# Side-chain recognition between a minibinder and an NYN domain protein

The target is an NYN domain-containing protein from Hydrogenophaga.

Target sequence, possibly one domain of the protein: MPKLGHKQQRLAVLIDAENVSHTLIRAILLRAACYGTLIVKRAFADWSRSEMKRFKSLLNPNAIEAVHLISFARGKNAADITLCLHAMDLVNAGLVDAVCIVSSDSDFAPLVFKMRCEGVRVYGVGDRQTPRAFVAACSSFIYTDSISAA

Starting binder: QYSPAYRALVPFVLLELQFFRALFRALDAADLDEYDAIIARYSPRLRRARRRLTRSVRDDPERRRARRYLRSFDRAQAFFDREAADLRRRRRQ

The predicted pose of the binder on its target:
């Protein structure tokens, strides 16, 4: 058994919602719950966009906090920056033992290394096109096609 | 309605992401010359961003938050520098 995944482990799930299918969210949360108690569930997106309406309707039923992207952040990095700030705030406050990052598009390897340097275990969830550096940095990585077969 | 410290922290985090992504790609490619070039290219910008962040804090919670971010940055850079040093050592053998 790896040294991961105790039910008493306080786990935050951070979801890059513009880069993961809303149809997978329940399955992702169930799989993440195998690693610990989900004390934080946050989804990052521009929630004003019409493309996000379906995902937005799933937030409250699954007790997921909607986090709006930083309005003055430039371009396509707004989600990355917002997620990084939230992750490091949780880690630096000593609120979590582990973080699960759900994203297929962004390279979060630097964030993973920062959290690991603070003694926090990091899990990842994404598709087969997820940047290899991010996948390799995680303690465990779950590919979405392995949970979507049902 | 973002505070001045938050407005300074956001550009710092963006620069940090670009910097470490570039360092990681250089290490993944085993390109130590590019690693050193990235350090040189980013150092002045990182120094300026650190100063701007430090000058922007108005109270103790903001100062502590900024301090923690800078410490985690420094620890992460030390990790990458150790990986680069290990790679240099292996190539000499």
């Amino acid at each position: 058994m790896p040294k991961l995944g105790h039910k008493q482990q306080r786990l935050a799930v951070l979801i890059d919602a513009e880069n993961v299918s809303h149809t997978l969210i329940r399955a992702i949360l169930l799989r993440a719950a195998c690693y610990g108690t989900l004390i934080v569930k946050r989804a990052f997106a521009d929630w004003s966009r019409s493309e996000m309406k379906r995902f937005k309707s799933l937030l409250n039923p699954n007790a997921i906090e909607a986090v709006h992207l930083i309005s003055f952040a430039r371009g396509k990095n707004a989600a990355d920056i917002t997620l990084c700030l939230h992750a490091m705030d949780l880690v630096n406050a000593g609120l979590v033992d582990a973080v699960c990052i759900v994203s297929s598009d962004s390279d979060f390897a630097p964030l993973v290394f920062k959290m690991r340097c603070e003694g926090v275990r990091v899990y990842g969830v994404g598709d087969r096109q997820t940047p290899r550096a991010f996948v390799a940095a995680c303690s465990s990585f779950i590919y979405t096609d392995s949970i979507s077969a049902a | 309605q973002y505070s001045p410290a938050y407005r300074a922290l956001v550009p710092f985090v963006l620069l940090e992401l670009q910097f470490f992504r570039a360092l990681f790609r250089a290490l993944d490619a085993a390109d130590l010359d590019e690693y050193d070039a990235i350090i040189a290219r980013y150092s002045p910008r990182l120094r300026r961003a650190r100063r701007r962040l430090t000058r922007s804090v108005r109270d103790d919670p903001e100062r502590r938050r900024a301090r923690r971010y800078l410490r985690s940055f420094d620890r992460a850079q030390a990790f990458f520098d150790r990986e680069a040093a290990d790679l240099r050592r292996r190539r000499r053998q």

All structures and effects described here are predictions, and none rests on a measurement.

## The start of helix 1 and the far end of helix 3

The first candidate, with the binder change Y6F, ranks about level with the starting design, which remains the reference. In helix 1, Y6 lies against target I70 and L85. Phenylalanine keeps both and adds target F72, while binder Y2 loses touch with target I70. The hydroxyl appears dispensable on this nonpolar patch.

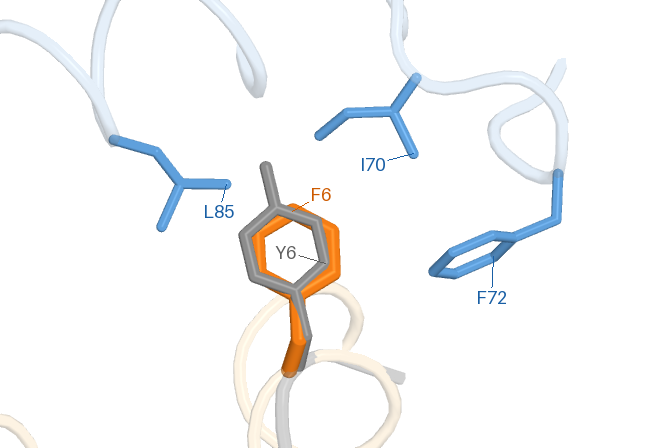
Y6F beside target I70, F72 and L85, with the old side chain gray, the new one orange and target residues blue. Each close-up shows one of several predicted models, with close polar atoms joined by dashes; the discussion ignores those that don't recur across predictions.

R7Y+R75V is computed to be strongly unfavorable. Binder R7 rests on target F72, whereas tyrosine finds no lasting partner. In helix 3, valine gives up the salt bridge from R75 to target E118 and only grazes target F113 and C117. Binder Y2 also shifts, leaving target S71 and F72 to hydrogen-bond with the target's H68 backbone and H86. This candidate cannot separate the costs of its two changes.

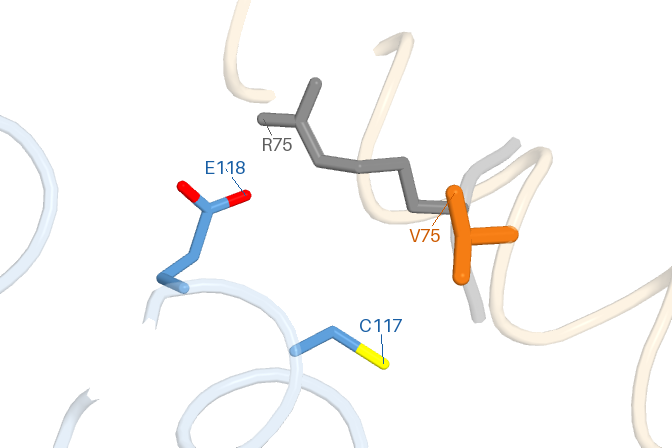
R75V with target C117 and E118.

F79Y leaves the ranking essentially unchanged and is not kept. The ring, in helix 3, still meets target F113 and now reaches target C117, but the added contact brings no evident benefit.

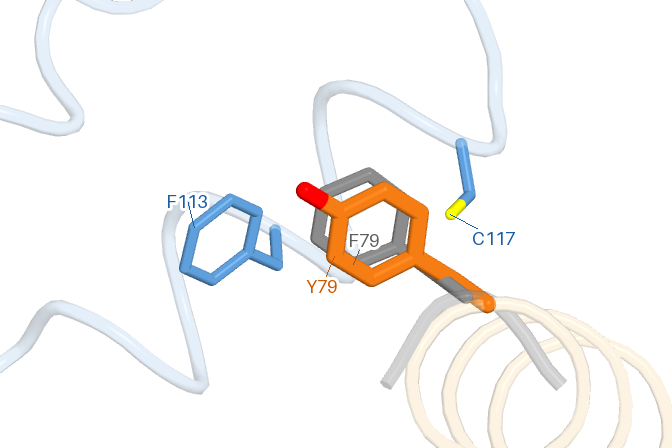
F79Y with target F113 and C117.

## The central stretch of helix 1

V13M scores below the reference. Valine sits on target I81 and L85, and the longer methionine extends to target C84 and M88 as well. Binder Y69 gains a hydrogen bond to target D89, but binder Y6, V10 and L17 lose contact with target L85, I81 and C84, respectively. The larger side chain may win its contacts by displacing its neighbors.

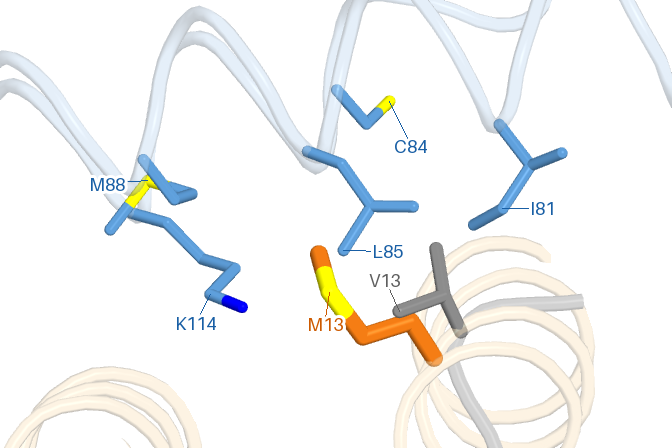
V13M among target I81, C84, L85, M88 and K114.

The calculation is about neutral on R21N+F80Y, so the reference stands. Binder R21 forms a salt bridge with target D80, hydrogen-bonds to the backbone of target D107, and lies along that residue and target P110. Asparagine retains only the P110 contact. In helix 3, tyrosine loosens the contact F80 makes with target F113, while binder S72 comes against target E118. The contacts do not explain why these losses cost so little.

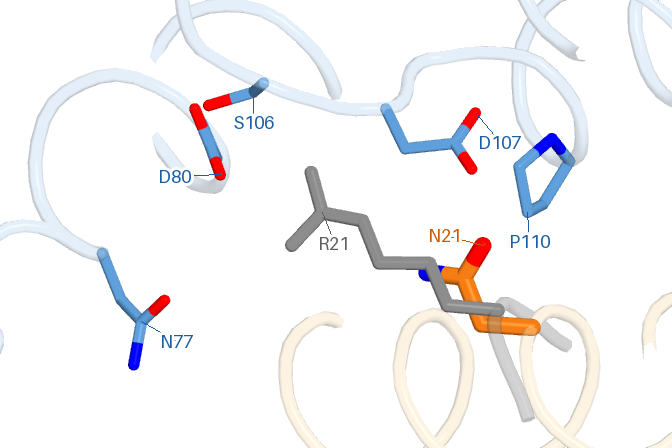
R21N with target N77, D80, S106, D107 and P110.

## The N-terminal loop and the middle of the interface

Y2W+F73K ranks worse than the reference. In the binder's N-terminal loop, tryptophan preserves the packing of Y2 against target I70 and F72 but loses its hydrogen bond to the backbone of target S71. Position 73 in helix 3 only brushes target K114, before and after. The lost bond may matter, as may a new positive charge near that lysine.

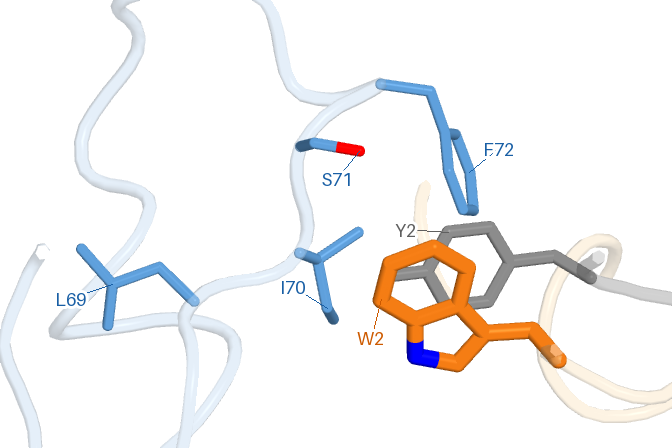
Y2W with target L69, I70, S71 and F72.

E16I+S72G is heavily disfavored by the calculation. No reliable bound arrangement emerges, so the new contacts cannot be described. In the reference, E16 of helix 1 lies against target K114 and pairs with its charge, while S72 of helix 3 skims target M88, K114 and E118. Isoleucine cannot form the salt bridge, and glycine tends to destabilize helices. Either effect, or both, could be responsible.

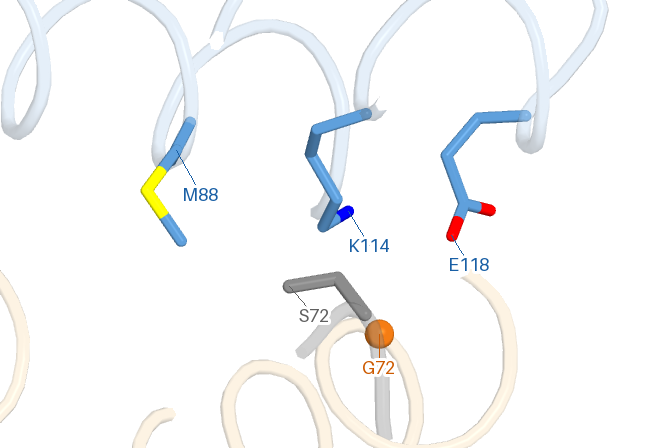
S72G with target M88, K114 and E118.

Y69I+F79S scores far below the reference. The ring of binder Y69 covers target L85 and M88, whereas isoleucine makes only glancing contact with target N92. Serine at binder position 79 still meets target F113, but binder F24 loses that partner, and binder Y2 loses target I70 and S71. Uncovering the hydrophobic patch is a plausible cost, though the serine may contribute.

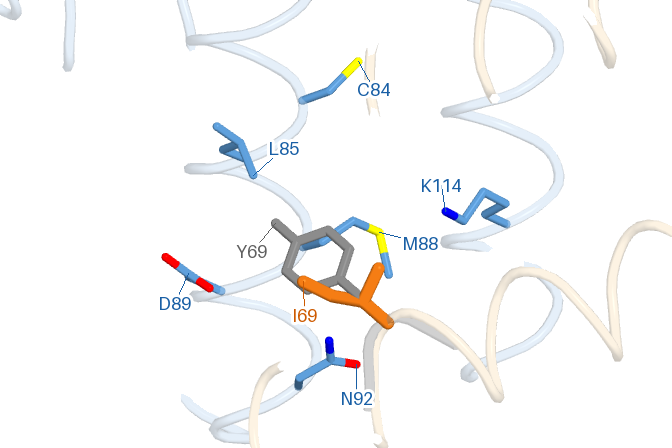
Y69I with target C84, L85, M88, D89, N92 and K114.

Y2I is inferior by the score. Isoleucine stays on target F72 but gives up target I70 and the hydrogen bond to the target S71 backbone. New packing between binder R65 and target D89 does not make up the difference. The tryptophan candidate also lacks that bond, which suggests that tyrosine suits this target loop by combining ring packing with a polar anchor.

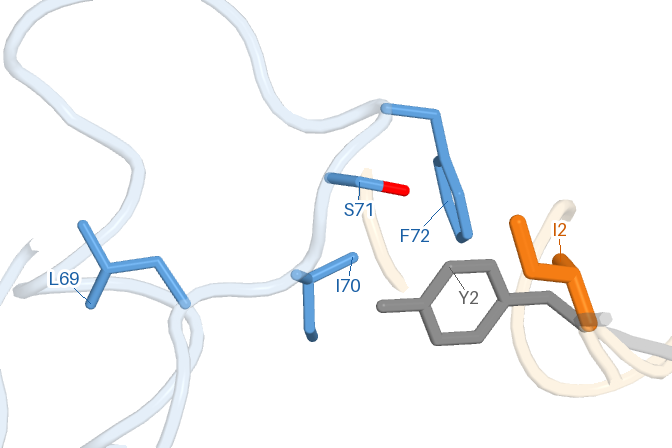
Y2I with target L69, I70, S71 and F72.

## Helix 3 opposite target F113 to E118

R75L scores about the same as the reference and is set aside. The salt bridge to target E118 disappears, and leucine scarcely reaches target C117 and E118. This ion pair seems to contribute little, as is common for bridges exposed to water. Its loss alone is therefore unlikely to explain the result for R7Y+R75V.

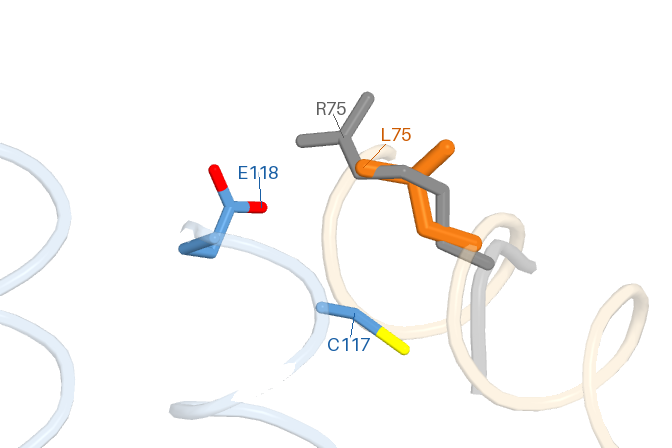
R75L with target C117 and E118.

F79Q is computed to be favorable and becomes the reference. Glutamine keeps the contact with target F113 and adds target C117. Binder A76 settles onto target F113, and binder F24 moves from target A133 to P110. Tyrosine reaches the same partners as glutamine without a gain, so the advantage may lie in how a slimmer, flexible side chain lets its neighbors pack.

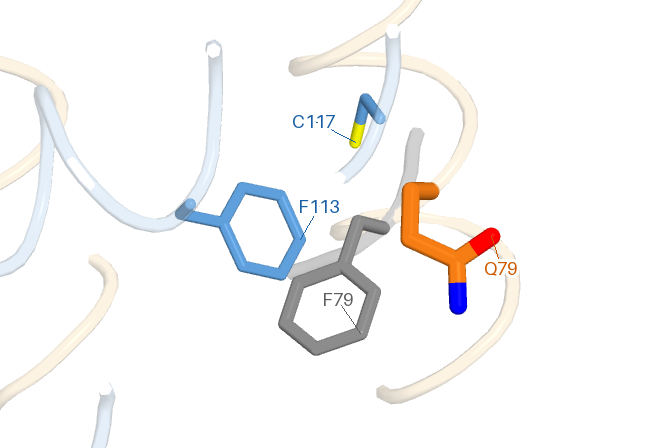
F79Q with target F113 and C117.

With R75H, the ranking hardly moves, and arginine is retained. Histidine replaces the salt bridge to target E118 with a hydrogen bond, and binder A76 gains contact with target K114. Again, a full positive charge appears unnecessary here.

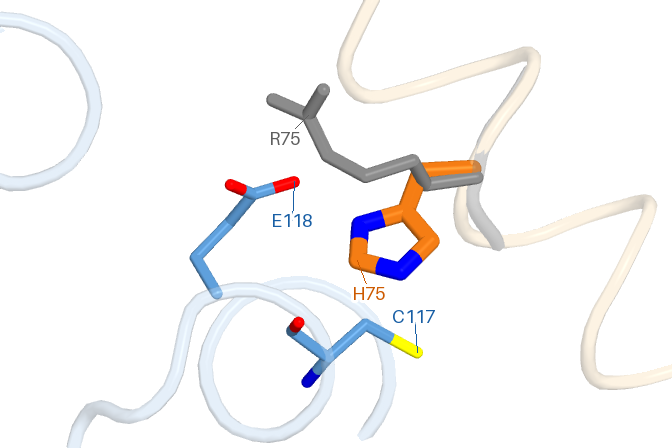
R75H with target C117 and E118.

The calculation disfavors A76Q. Alanine fits against target F113, whereas glutamine lies along target K114 and hydrogen-bonds to the backbone of target P110. Binder S72 gains contacts with target K114 and E118, but binder F24 trades target A109 and P110 for A133, and binder Y6 leaves target F72. A small residue probably allows a seating of the helices that is worth more than the new hydrogen bonds.

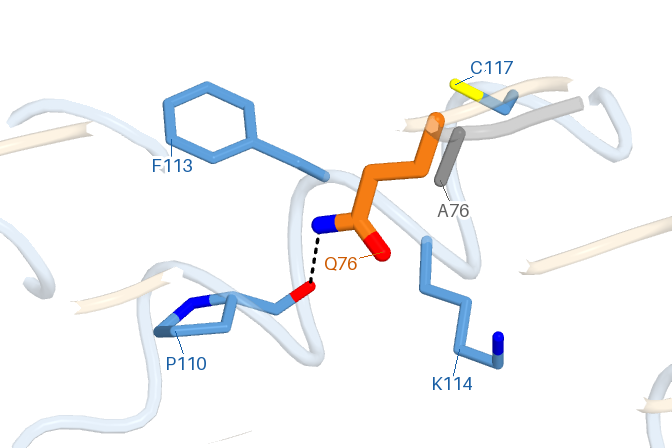
A76Q with target P110, F113, K114 and C117.

## Helix 3 opposite target M88 to N92

R68F ranks better and joins F79Q in the reference. Arginine touches only target N92, while phenylalanine spreads across target M88, V91, N92 and E118. The nonpolar methionine and valine likely suit a ring better than a charged group. Next door, binder Y69 exchanges a hydrogen bond to target K114 for bonds to target D89 and the L85 backbone. Binder L17 gains target P110, and binder V10 loses target I81.

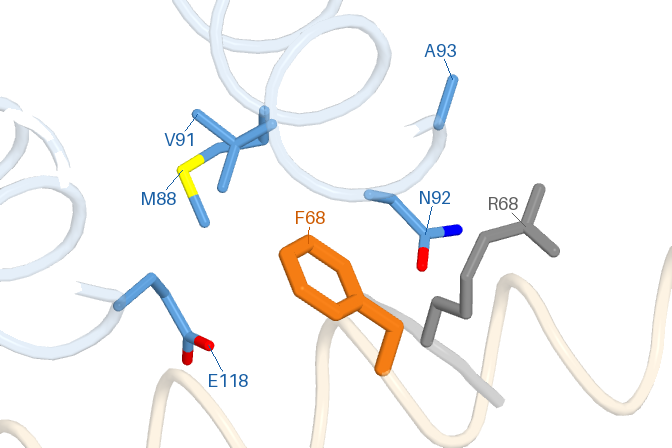
R68F with target M88, V91, N92, A93 and E118.

## The far end of helix 1

F24L+F80L scores above the reference, and both changes are carried forward. Both leucines contact target F113, as the phenylalanines do, although position 24 lets go of target A109 and P110. Binder F20 moves from target P110 to K114, binder R21 switches its salt bridge from target D80 to D107, and binder Y2 picks up target I70. Smaller aliphatic groups may fit more comfortably around the target ring, but neither change can be credited alone.

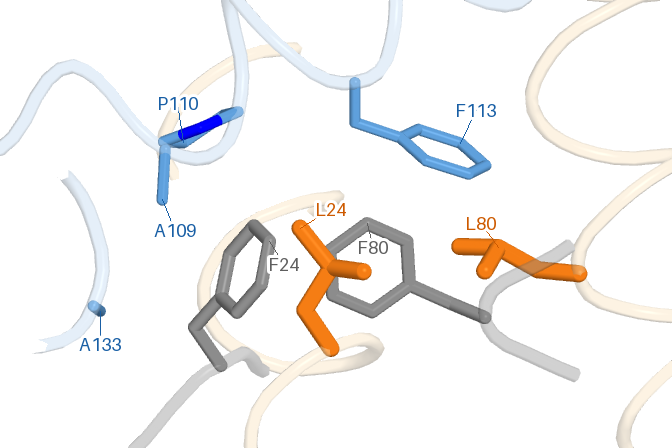
F24L+F80L with target A109, P110, F113 and A133.

L27F makes no appreciable difference to the score and is not adopted. Neither side chain has a stable contact with the target, consistent with a position outside the interface. Binder F20 loses its contact with target K114 at no evident cost.

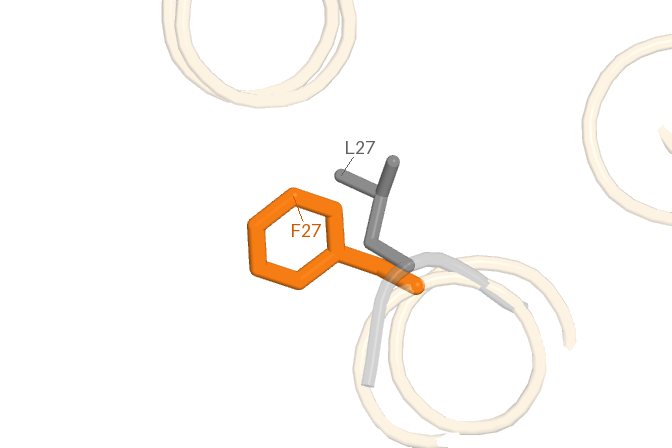
L27F, with no target residue near enough to be drawn.

## The patch at target L85, M88 and D89

Y69D is computed to be unfavorable. Tyrosine covers target L85 and M88 and hydrogen-bonds to target D89 and the L85 backbone. Aspartate makes only marginal contact with target M88 and K114, and its charge may be repelled by target D89. Together with the earlier candidate containing Y69I, this points to the value of a ring that can reach the patch.

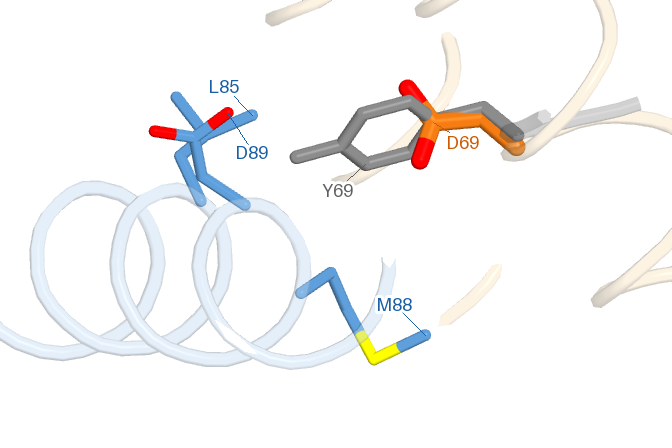
Y69D with target L85, M88 and D89.

## The interface as a whole

The best design carries F24L+R68F+F79Q+F80L. It ranks far better than the starting design, and its interface is predicted with confidence.

Final binder: QYSPAYRALVPFVLLELQFFRALLRALDAADLDEYDAIIARYSPRLRRARRRLTRSVRDDPERRRARFYLRSFDRAQAQLDREAADLRRRRRQ

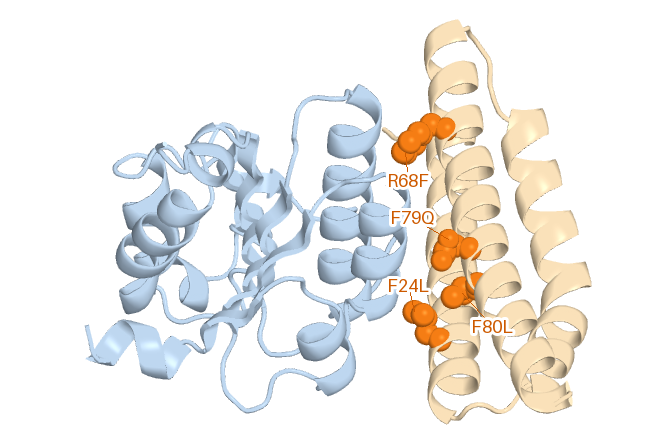
The final complex, with the target pale blue, the binder pale orange and the side chains that differ from the start as orange spheres.

The predictions favor a largely nonpolar binding face with a few polar anchors. On helix 3, they favor phenylalanine at 68 against target M88, V91 and N92, and tyrosine at 69 against target L85, M88 and D89. At the target's I70 to F72 loop, the preferred binder has tyrosine at 2 and either tyrosine or phenylalanine at 6. A compact valine at binder position 13 suits target I81 and L85. Around target F113, the calculation prefers modest side chains: alanine at 76, glutamine at 79, and leucines at 24 and 80, tested only as a pair.

Binder R7 on target F72, and binder E16 and S72 near target K114, are best retained, although the evidence comes from paired changes. The salt bridges of binder R21 and R75 appear replaceable. The predictions argue against longer side chains at binder positions 13 and 76 and against giving up the tyrosines at 2 and 69. Added contacts are no guarantee of a better rank, particularly when neighboring residues lose theirs.